# A nanobody against a putative quinol monooxygenase

Target, a putative quinol monooxygenase from Actinomycetes: MRIVHGGITVDPAHVAEVEAQGAAFQKLCLEETGCVEYQLSWKLGEAENLRLLEVWTTAADHEAHKEQAHTQAWTTFISGAAAAPPKFAQYDDVE

Starting nanobody: EVQLVESGGGTVQPGGSLRLSCEVSGTDISLAILGWDRQAPGKQRELVATISPRGYAKYADSVKGRFAISRDKDKNTVYLEMNNLKPEDTAVYYCDVNLFSWAGGTQYESWGQGTQVTVSS

The two are predicted to dock like this:
């Protein structure tokens, strides 16, 4: 099982757009093979801090997720809406 | 290979102004977060300013209202306009480029050799 967690600070002018696009993206991720959890959340007290939790059955399922059209579209969108680089951690072989 | 070349440093009296430039080559900066850091002698490197791909600027509290960051996508260049300079602004200033991939978890950061800013009191 693979777990990814972390967050990104978004441009304050784009928070509403990030929420709308993120909700749509999250829904598509949850339909993917091997997706146990894909959760985007706003951090309490930090309205621009978008938190991420991903849980995948296998590393291969997570690698396949990176190639999905909706993942590539989101990646381009969120890179343009970021105010600071993300901080993520990845854990492999979690039981 | 990504290269960053800073210029525009120099010596100025307190209250003076300088404009730093940084030309970036070897990568497309259209989705990069660009920035300026500084390091005074014997101190840790500190963030001065960043600018997002869509032009959102953030500043350290110590420079707010005095410094302005901007970017020119056509020239692949980032600028720092420094006004009302103080002796505590004396440092080597480094241009910084940050690229990341959300899905890949990959983060790339690079900076140049730096340009000296000296504010004589």
């Amino acid at each position: 099982m693979r777990i990814v967690h972390g967050g990104i600070t978004v441009d304050p002018a784009h928070v509403a757009e990030v929420e709308a696009q993120g909700a749509a993206f999250q829904k598509l991720c949850l339909e993917e093979t091997g997706c146990v959890e894909y959760q985007l959340s706003w951090k309490l007290g930090e309205a621009e801090n978008l938190r991420l939790l991903e849980v995948w059955t296998t590393a291969a399922d997570h690698e396949a997720h990176k190639e999905q059209a909706h993942t590539q579209a989101w990646t381009t969108f969120i890179s343009g809406a970021a105010a600071a680089p993300p901080k993520f951690a990845q854990y492999d072989d979690v039981e | 290979e990504v290269q960053l070349v800073e210029s525009g440093g120099g010596t100025v009296q307190p209250g003076g102004s300088l404009r730093l430039s940084c030309e970036v080559s070897g990568t497309d900066i259209s989705l990069a977060i660009l920035g300026w850091d500084r390091q005074a002698p014997g101190k840790q490197r500190e963030l001065v300013a960043t600018i997002s791909p869509r032009g959102y600027a953030k500043y350290a509290d110590s420079v707010k209202g005095r410094f302005a960051i901007s970017r020119d996508k056509d020239k692949n260049t980032v600028y720092l306009e420094m006004n009302n300079l103080k002796p505590e602004d004396t440092a080597v200033y480094y241009c910084d480029v940050n690229l990341f991939s959300w899905a890949g978890g990959t983060q790339y950061e690079s900076w140049g050799q730096g340009t000296q800013v000296t504010v004589s009191s």

Residues are numbered sequentially along each chain, without an antibody numbering scheme. Structures and outcomes are all computed, with each mutation's effect inferred from a prediction of the interface rather than measured.

The site centres on the target's Thr75 to Phe88 stretch, where a helix leads into a loop rich in alanine and proline. The nanobody's CDR1 meets the helix and loop, CDR2 reaches across to target Asp11 and His14, and CDR3 sets Trp102 among nonpolar side chains.

Every step mutates the reference, the best nanobody so far, and is compared with it.

## Side chains around the target's alanine loop

Step 1 changes Tyr56 to Val and Phe100 to Leu, and the variant is expected to be a much weaker binder. In the reference, Tyr56 of CDR2 covers target Asp11, Pro12 and Ala83, while Phe100 of CDR3 lies against target Ile8, Ser79, Ala82, Pro85 and Pro86. The variant cannot be placed reliably, perhaps because smaller side chains cover less than the rings.

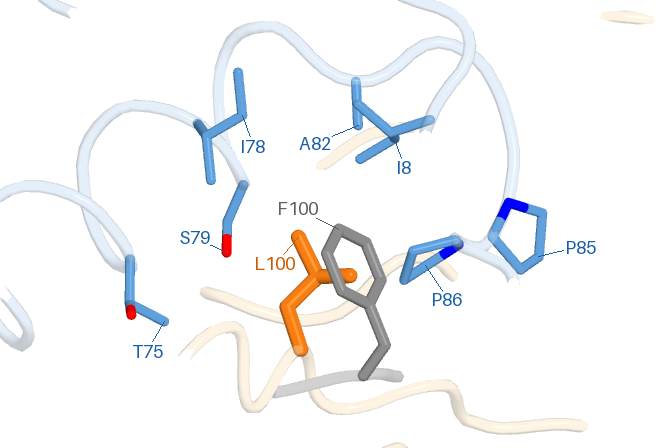
Phe100 to Leu near target Ile8, Pro85 and Pro86, with the old side chain gray, the new one orange and the target blue. Here and below, any dashes link polar atoms that lie close in one sampled model; the description keeps to bonds found in a majority of the models.

Step 2, Ile33 to Ser with Ala103 to Leu, is expected to give a far weaker binder. Ile33 of CDR1 rests on target Ala84 and Pro85, and Ala103 of CDR3 on target Lys66. No dependable pose emerges. Serine offers less nonpolar surface, and leucine may crowd the lysine.

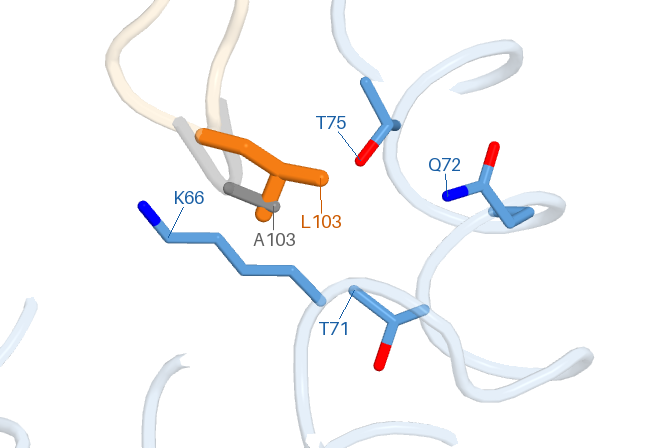
Ala103 to Leu beside target Lys66 and Thr75.

With Ile33 to Phe and Tyr56 to Ile, step 3 is expected to be a weaker binder. Both positions border the target's Ala83 to Pro85 and stay hydrophobic, so shape may matter too. The placement is too uncertain to separate their effects.

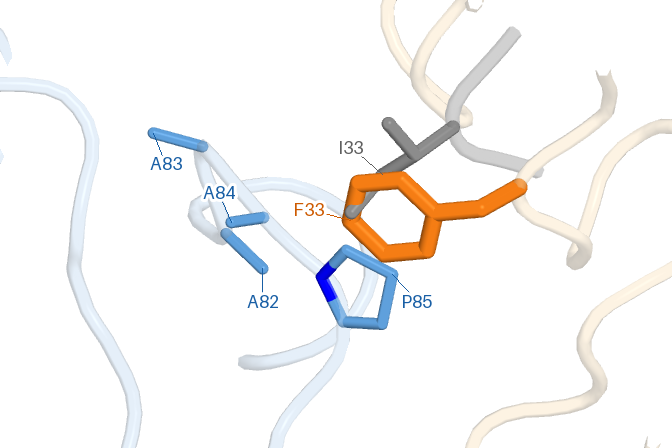
Ile33 to Phe beside target Ala82 to Pro85.

Step 4 pairs Arg54 to Phe with Phe100 to His, and a much weaker binder is expected. Arg54 of CDR2 forms a salt bridge with target Glu17 and hydrogen bonds to target His14 and the Gly80 backbone. Phenylalanine can make none of these, and histidine brings polarity to a nonpolar patch. The new contacts are unresolved.

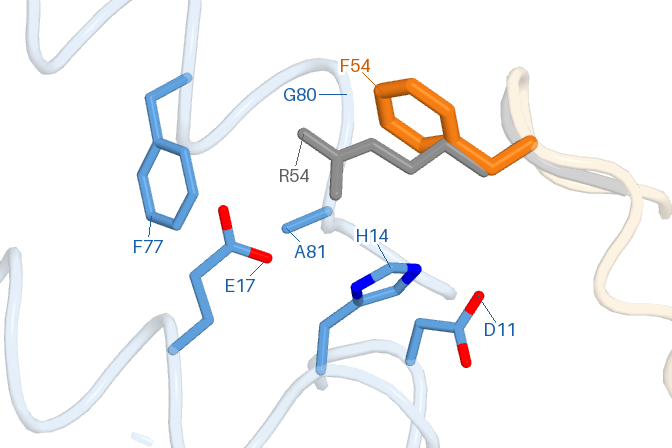
Arg54 to Phe, laid onto the earlier pose, near target His14, Glu17 and Gly80.

## CDR3 and the target's strands

Step 5 changes Asn98 to Ile and Gly105 to Tyr, both in CDR3, and the result is expected to be a stronger binder. Ile98 keeps the contact with target Pro85, where a nonpolar side chain plausibly fits better. Gly105 has no steady partner, whereas Tyr105 meets target Val4, His62 and Phe88 and hydrogen bonds to target Glu54 and His62. Ile33 gains target Ala83, and Ala103 loses target Lys66. Both mutations enter the reference.

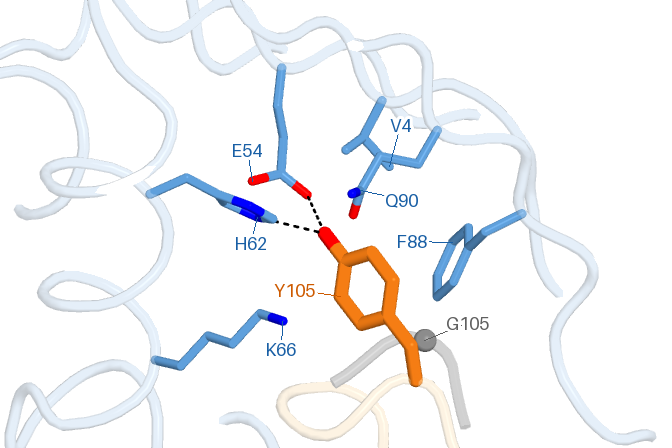
Gly105 to Tyr among target Val4, Glu54, His62 and Phe88.

Ile33 to Pro and Tyr105 to Phe, in step 6, are expected to make a far weaker binder. Phenylalanine lacks the hydroxyl for hydrogen bonding, and proline may distort CDR1 beside the target loop. Without a trustworthy pose, neither can be singled out.

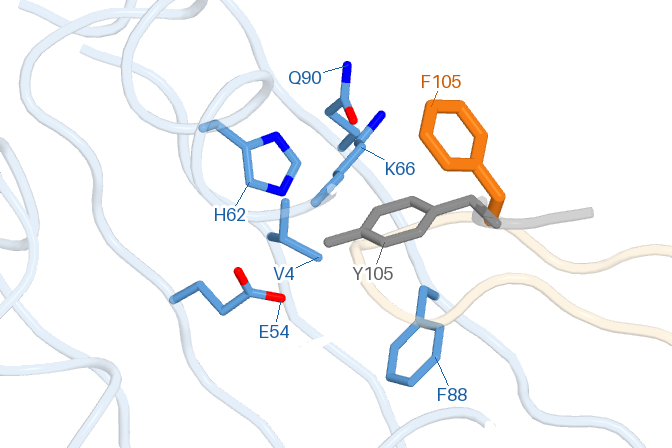
Tyr105 to Phe near target Glu54, His62 and Phe88.

## CDR1 and CDR2 at the target's helices and loops

Step 7 combines Leu31 to Gln with Arg54 to Phe and is expected to be a much weaker binder. Leu31 of CDR1 only grazes target Ser79 and Gly80. As in step 4, the complex is poorly defined, suggesting that a bulky ring at 54 ill suits the polar edge around target His14.

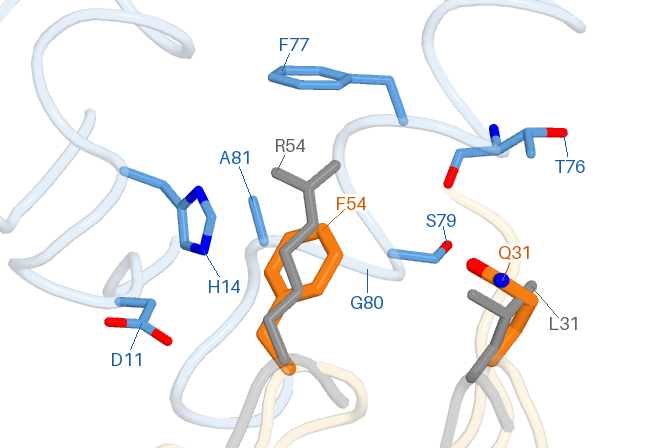
Arg54 to Phe and Leu31 to Gln near target His14, Ser79 and Gly80.

For step 8, Ser52 to Gly with Ile98 to Asn, a weaker binder is expected. Ser52 of CDR2 hydrogen bonds to target Asp11, while glycine merely brushes target Ala82. Asn98 still meets target Pro85, but Phe100 and Gln107 lose it, which may reflect a looser hold on the loop.

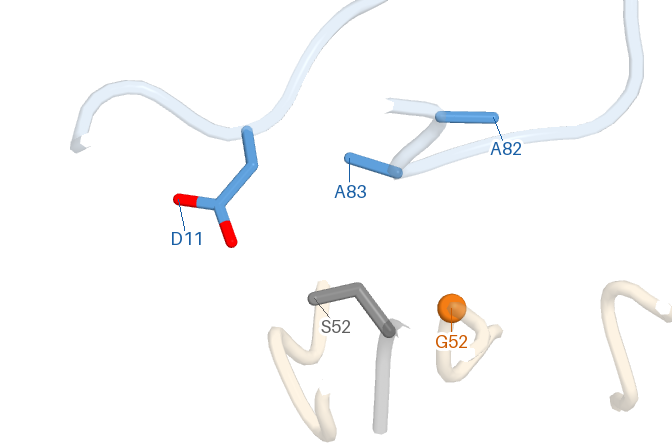
Ser52 to Gly near target Asp11 and Ala82.

Step 9 brings Ile33 to Gly and Tyr56 to Pro, and is expected to yield a far weaker binder. No reliable pose remains. These mutations remove much of the surface facing target Pro12 and Ala83 to Pro85, and both alter backbone flexibility.

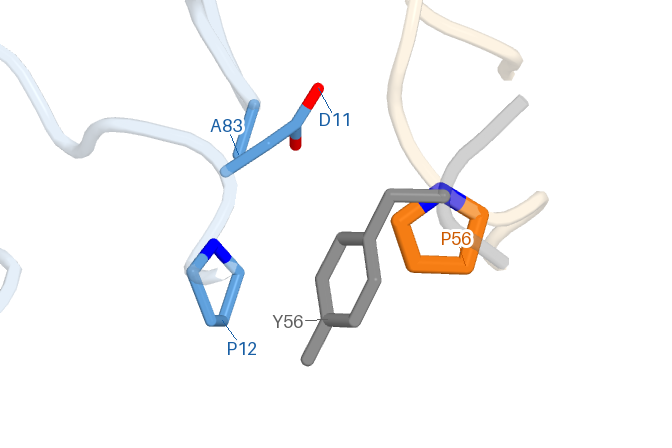
Tyr56 to Pro near target Asp11, Pro12 and Ala83.

After Arg54 to Ser and Tyr105 to Asp, step 10 is expected to be about as strong a binder as the reference. Ser54 trades the arginine's contacts for a hydrogen bond to target Asp11. Asp105 loses the tyrosine's hydrogen bonds and only skims target Phe88 and Gln90. A gain may offset a loss, or neither may matter much. The reference stays.

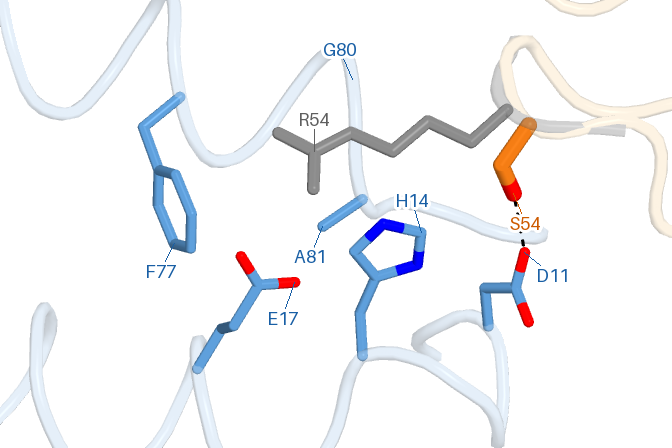
Arg54 to Ser near target Asp11, His14 and Glu17.

Step 11 tests Ser52 to Tyr and Tyr56 to Ile, with a much weaker binder expected. The pose is unresolved, but tyrosine may be too large where serine bonds to target Asp11, and isoleucine again removes the ring over target Pro12.

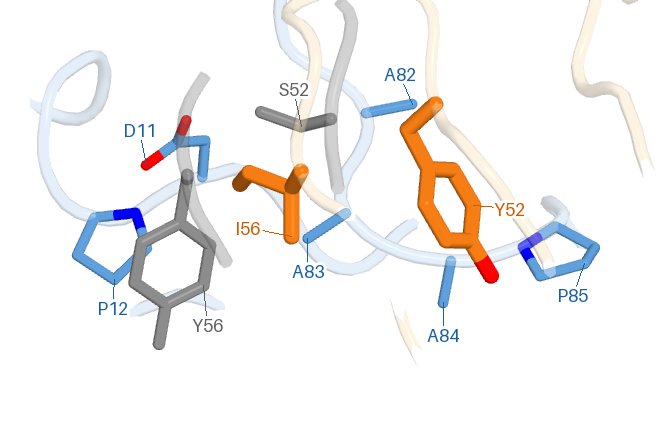
Ser52 to Tyr and Tyr56 to Ile near target Asp11, Pro12 and Ala83.

## The rim of the interface

Step 12 mutates Gly104 to Arg and Glu109 to Arg in CDR3, and this variant is expected to be a stronger binder. Neither position touches the target steadily, before or after, so their contacts do not explain the result. Added positive charge may suit this acidic target, or the loop may shift. Phe100 exchanges target Ile8 for Phe88, Trp102 gains a hydrogen bond to target Ser79, and Ser52 loses its bond to target Asp11. Both arginines are carried forward.

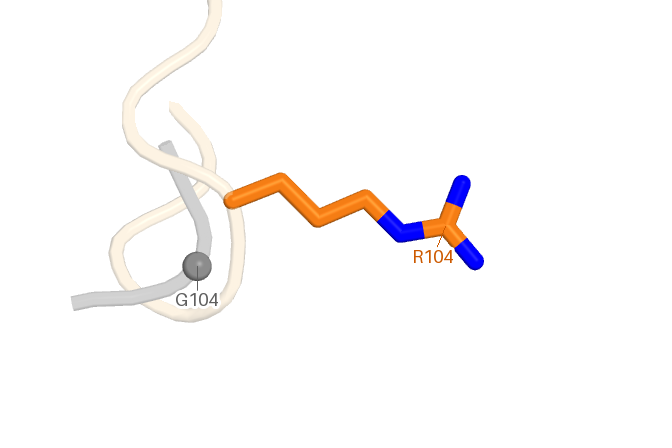
Gly104 to Arg, with the old binder laid onto the new pose and no target residue close enough to draw.

In step 13, Ile29 to Thr and Arg54 to Ser are expected to produce a stronger binder. Position 29 in CDR1 has no steady target contact in either form. Ser54 again gives up the salt bridge to target Glu17 and bonds to target Asp11, which Ser52 no longer holds. That may help, though the threonine's share is unknown. This becomes the reference.

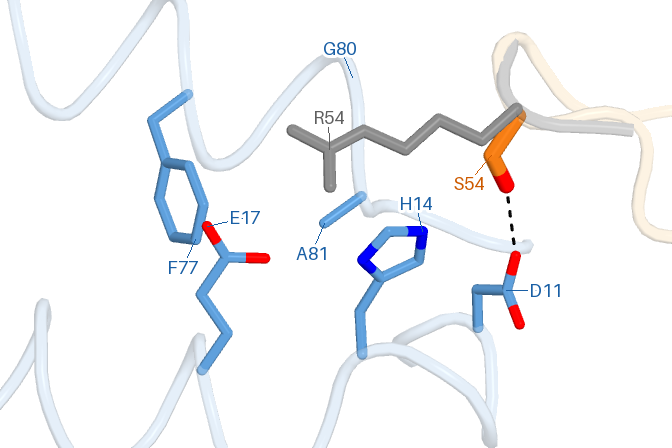
Arg54 to Ser beside target Asp11, His14 and Glu17.

## Around target Gly80 and Pro85

Step 14, Ile33 to Phe with Ser54 to Gly, is expected to be a similarly strong binder. Phe33 extends the isoleucine's coverage to target Ala82 and Ala83. Gly54 loses the bond to target Asp11, and Pro53 leaves target Gly80, so the effects may cancel. Neither mutation is kept.

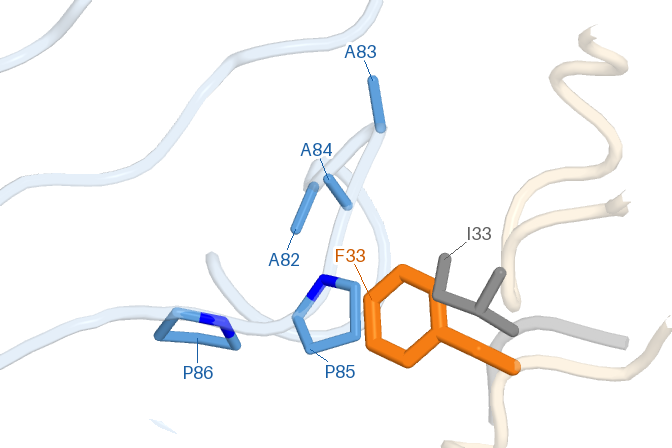
Ile33 to Phe along target Ala82 to Pro86.

A far weaker binder is expected from step 15, Leu31 to Trp with Pro53 to His. Trp31 adds target Thr76 and Gly80 to the leucine's contact with Ser79, and His53 still meets target Gly80. The contacts do not explain the drop, though large rings may fit poorly against the helix end.

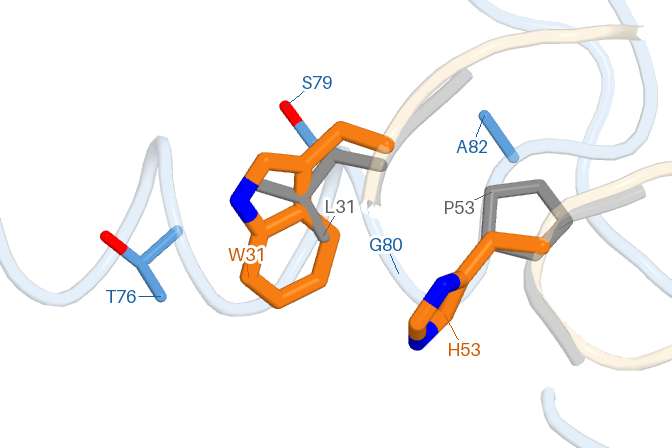
Leu31 to Trp and Pro53 to His near target Thr76, Ser79 and Gly80.

Step 16 changes Leu31 to Met and Ile98 to Asn and is expected to be a weaker binder. Met31 keeps target Ser79 and adds Gly80, while Asn98 stays on target Pro85. Both returns to asparagine fare worse, consistent with a preference for nonpolar contact at the proline, although neither comes alone.

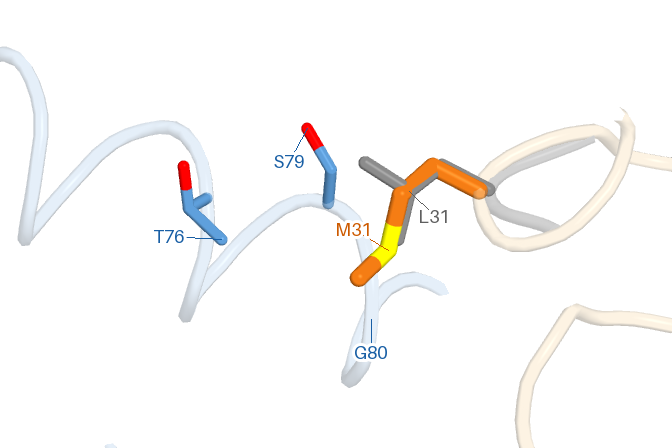
Leu31 to Met near target Thr76, Ser79 and Gly80.

With Ile33 to Phe and Ser54 to Ile, step 17 is expected to be a much weaker binder. Phe33 makes the same contacts as in step 14, whose sequence differs only at 54, so isoleucine there is less favorable than glycine. Ile54 meets target Gly80 instead of Asp11, and its bulk may push Pro53 off that glycine.

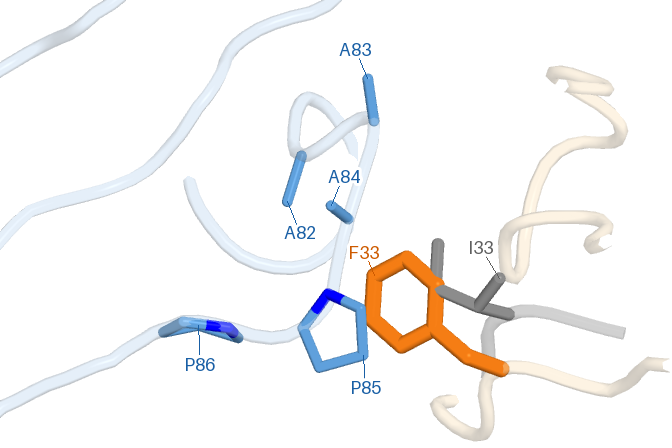
Ile33 to Phe beside target Ala82, Ala83, Ala84 and Pro85.

Step 18, Tyr56 to Trp with Phe100 to Ala, is expected to give a far weaker binder. The complex is again uncertain. Alanine removes the ring against target Pro86 and Phe88, and tryptophan may be too broad beside target Pro12.

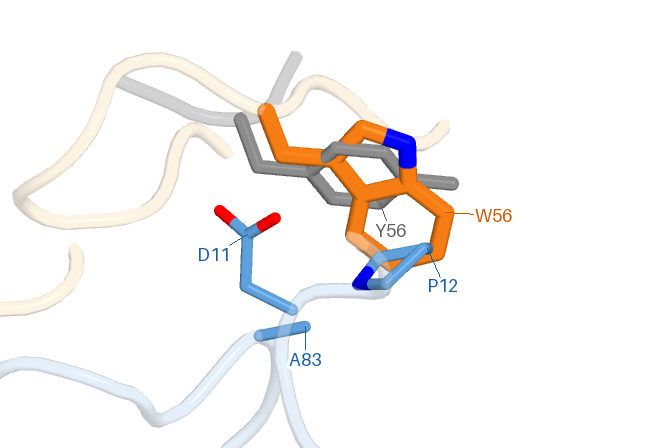
Tyr56 to Trp near target Asp11, Pro12 and Ala83.

## The complex as a whole

The best design comes from step 13 and carries Thr29, Ser54, Ile98, Arg104, Tyr105 and Arg109. It is expected to be a much stronger binder than the start, with a moderately confident predicted interface.

Final nanobody: EVQLVESGGGTVQPGGSLRLSCEVSGTDTSLAILGWDRQAPGKQRELVATISPSGYAKYADSVKGRFAISRDKDKNTVYLEMNNLKPEDTAVYYCDVILFSWARYTQYRSWGQGTQVTVSS

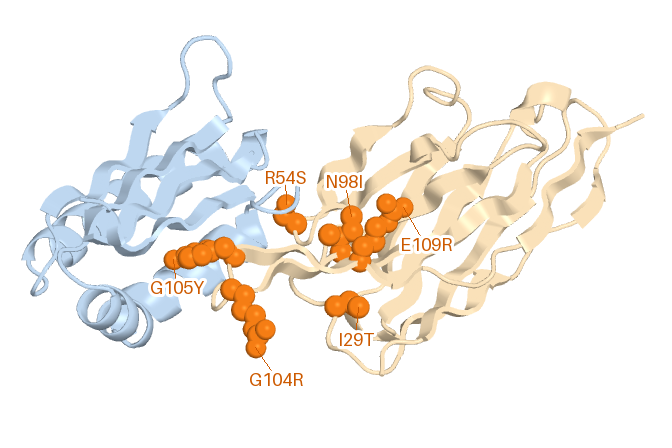
The final complex, with the target pale blue, the binder pale orange and the side chains that differ from the start as orange spheres.

## What this target wants

The predictions favor nonpolar cover for the target's Ala83 to Phe88 stretch, supplied by the binder's Ile33, Tyr56, Ile98 and Phe100. Trp102, never mutated, lies against target Ile8, Thr75, Ile78, Pro86 and Phe88. Tyr105 adds a ring and a hydrogen bond at target His62, though a variant with aspartate there holds level.

At binder position 54, they favor a small side chain, such as a serine that can bond to target Asp11. Arginines at 104 and 109 are favored as a pair, without steady contacts.

They disfavor bulky hydrophobic residues at binder position 54, replacing Tyr56 or Phe100, putting serine, glycine or proline at 33, and adding large rings at 31, 52 or 53. Because mutations come in pairs, most of these preferences remain inferences about individual positions.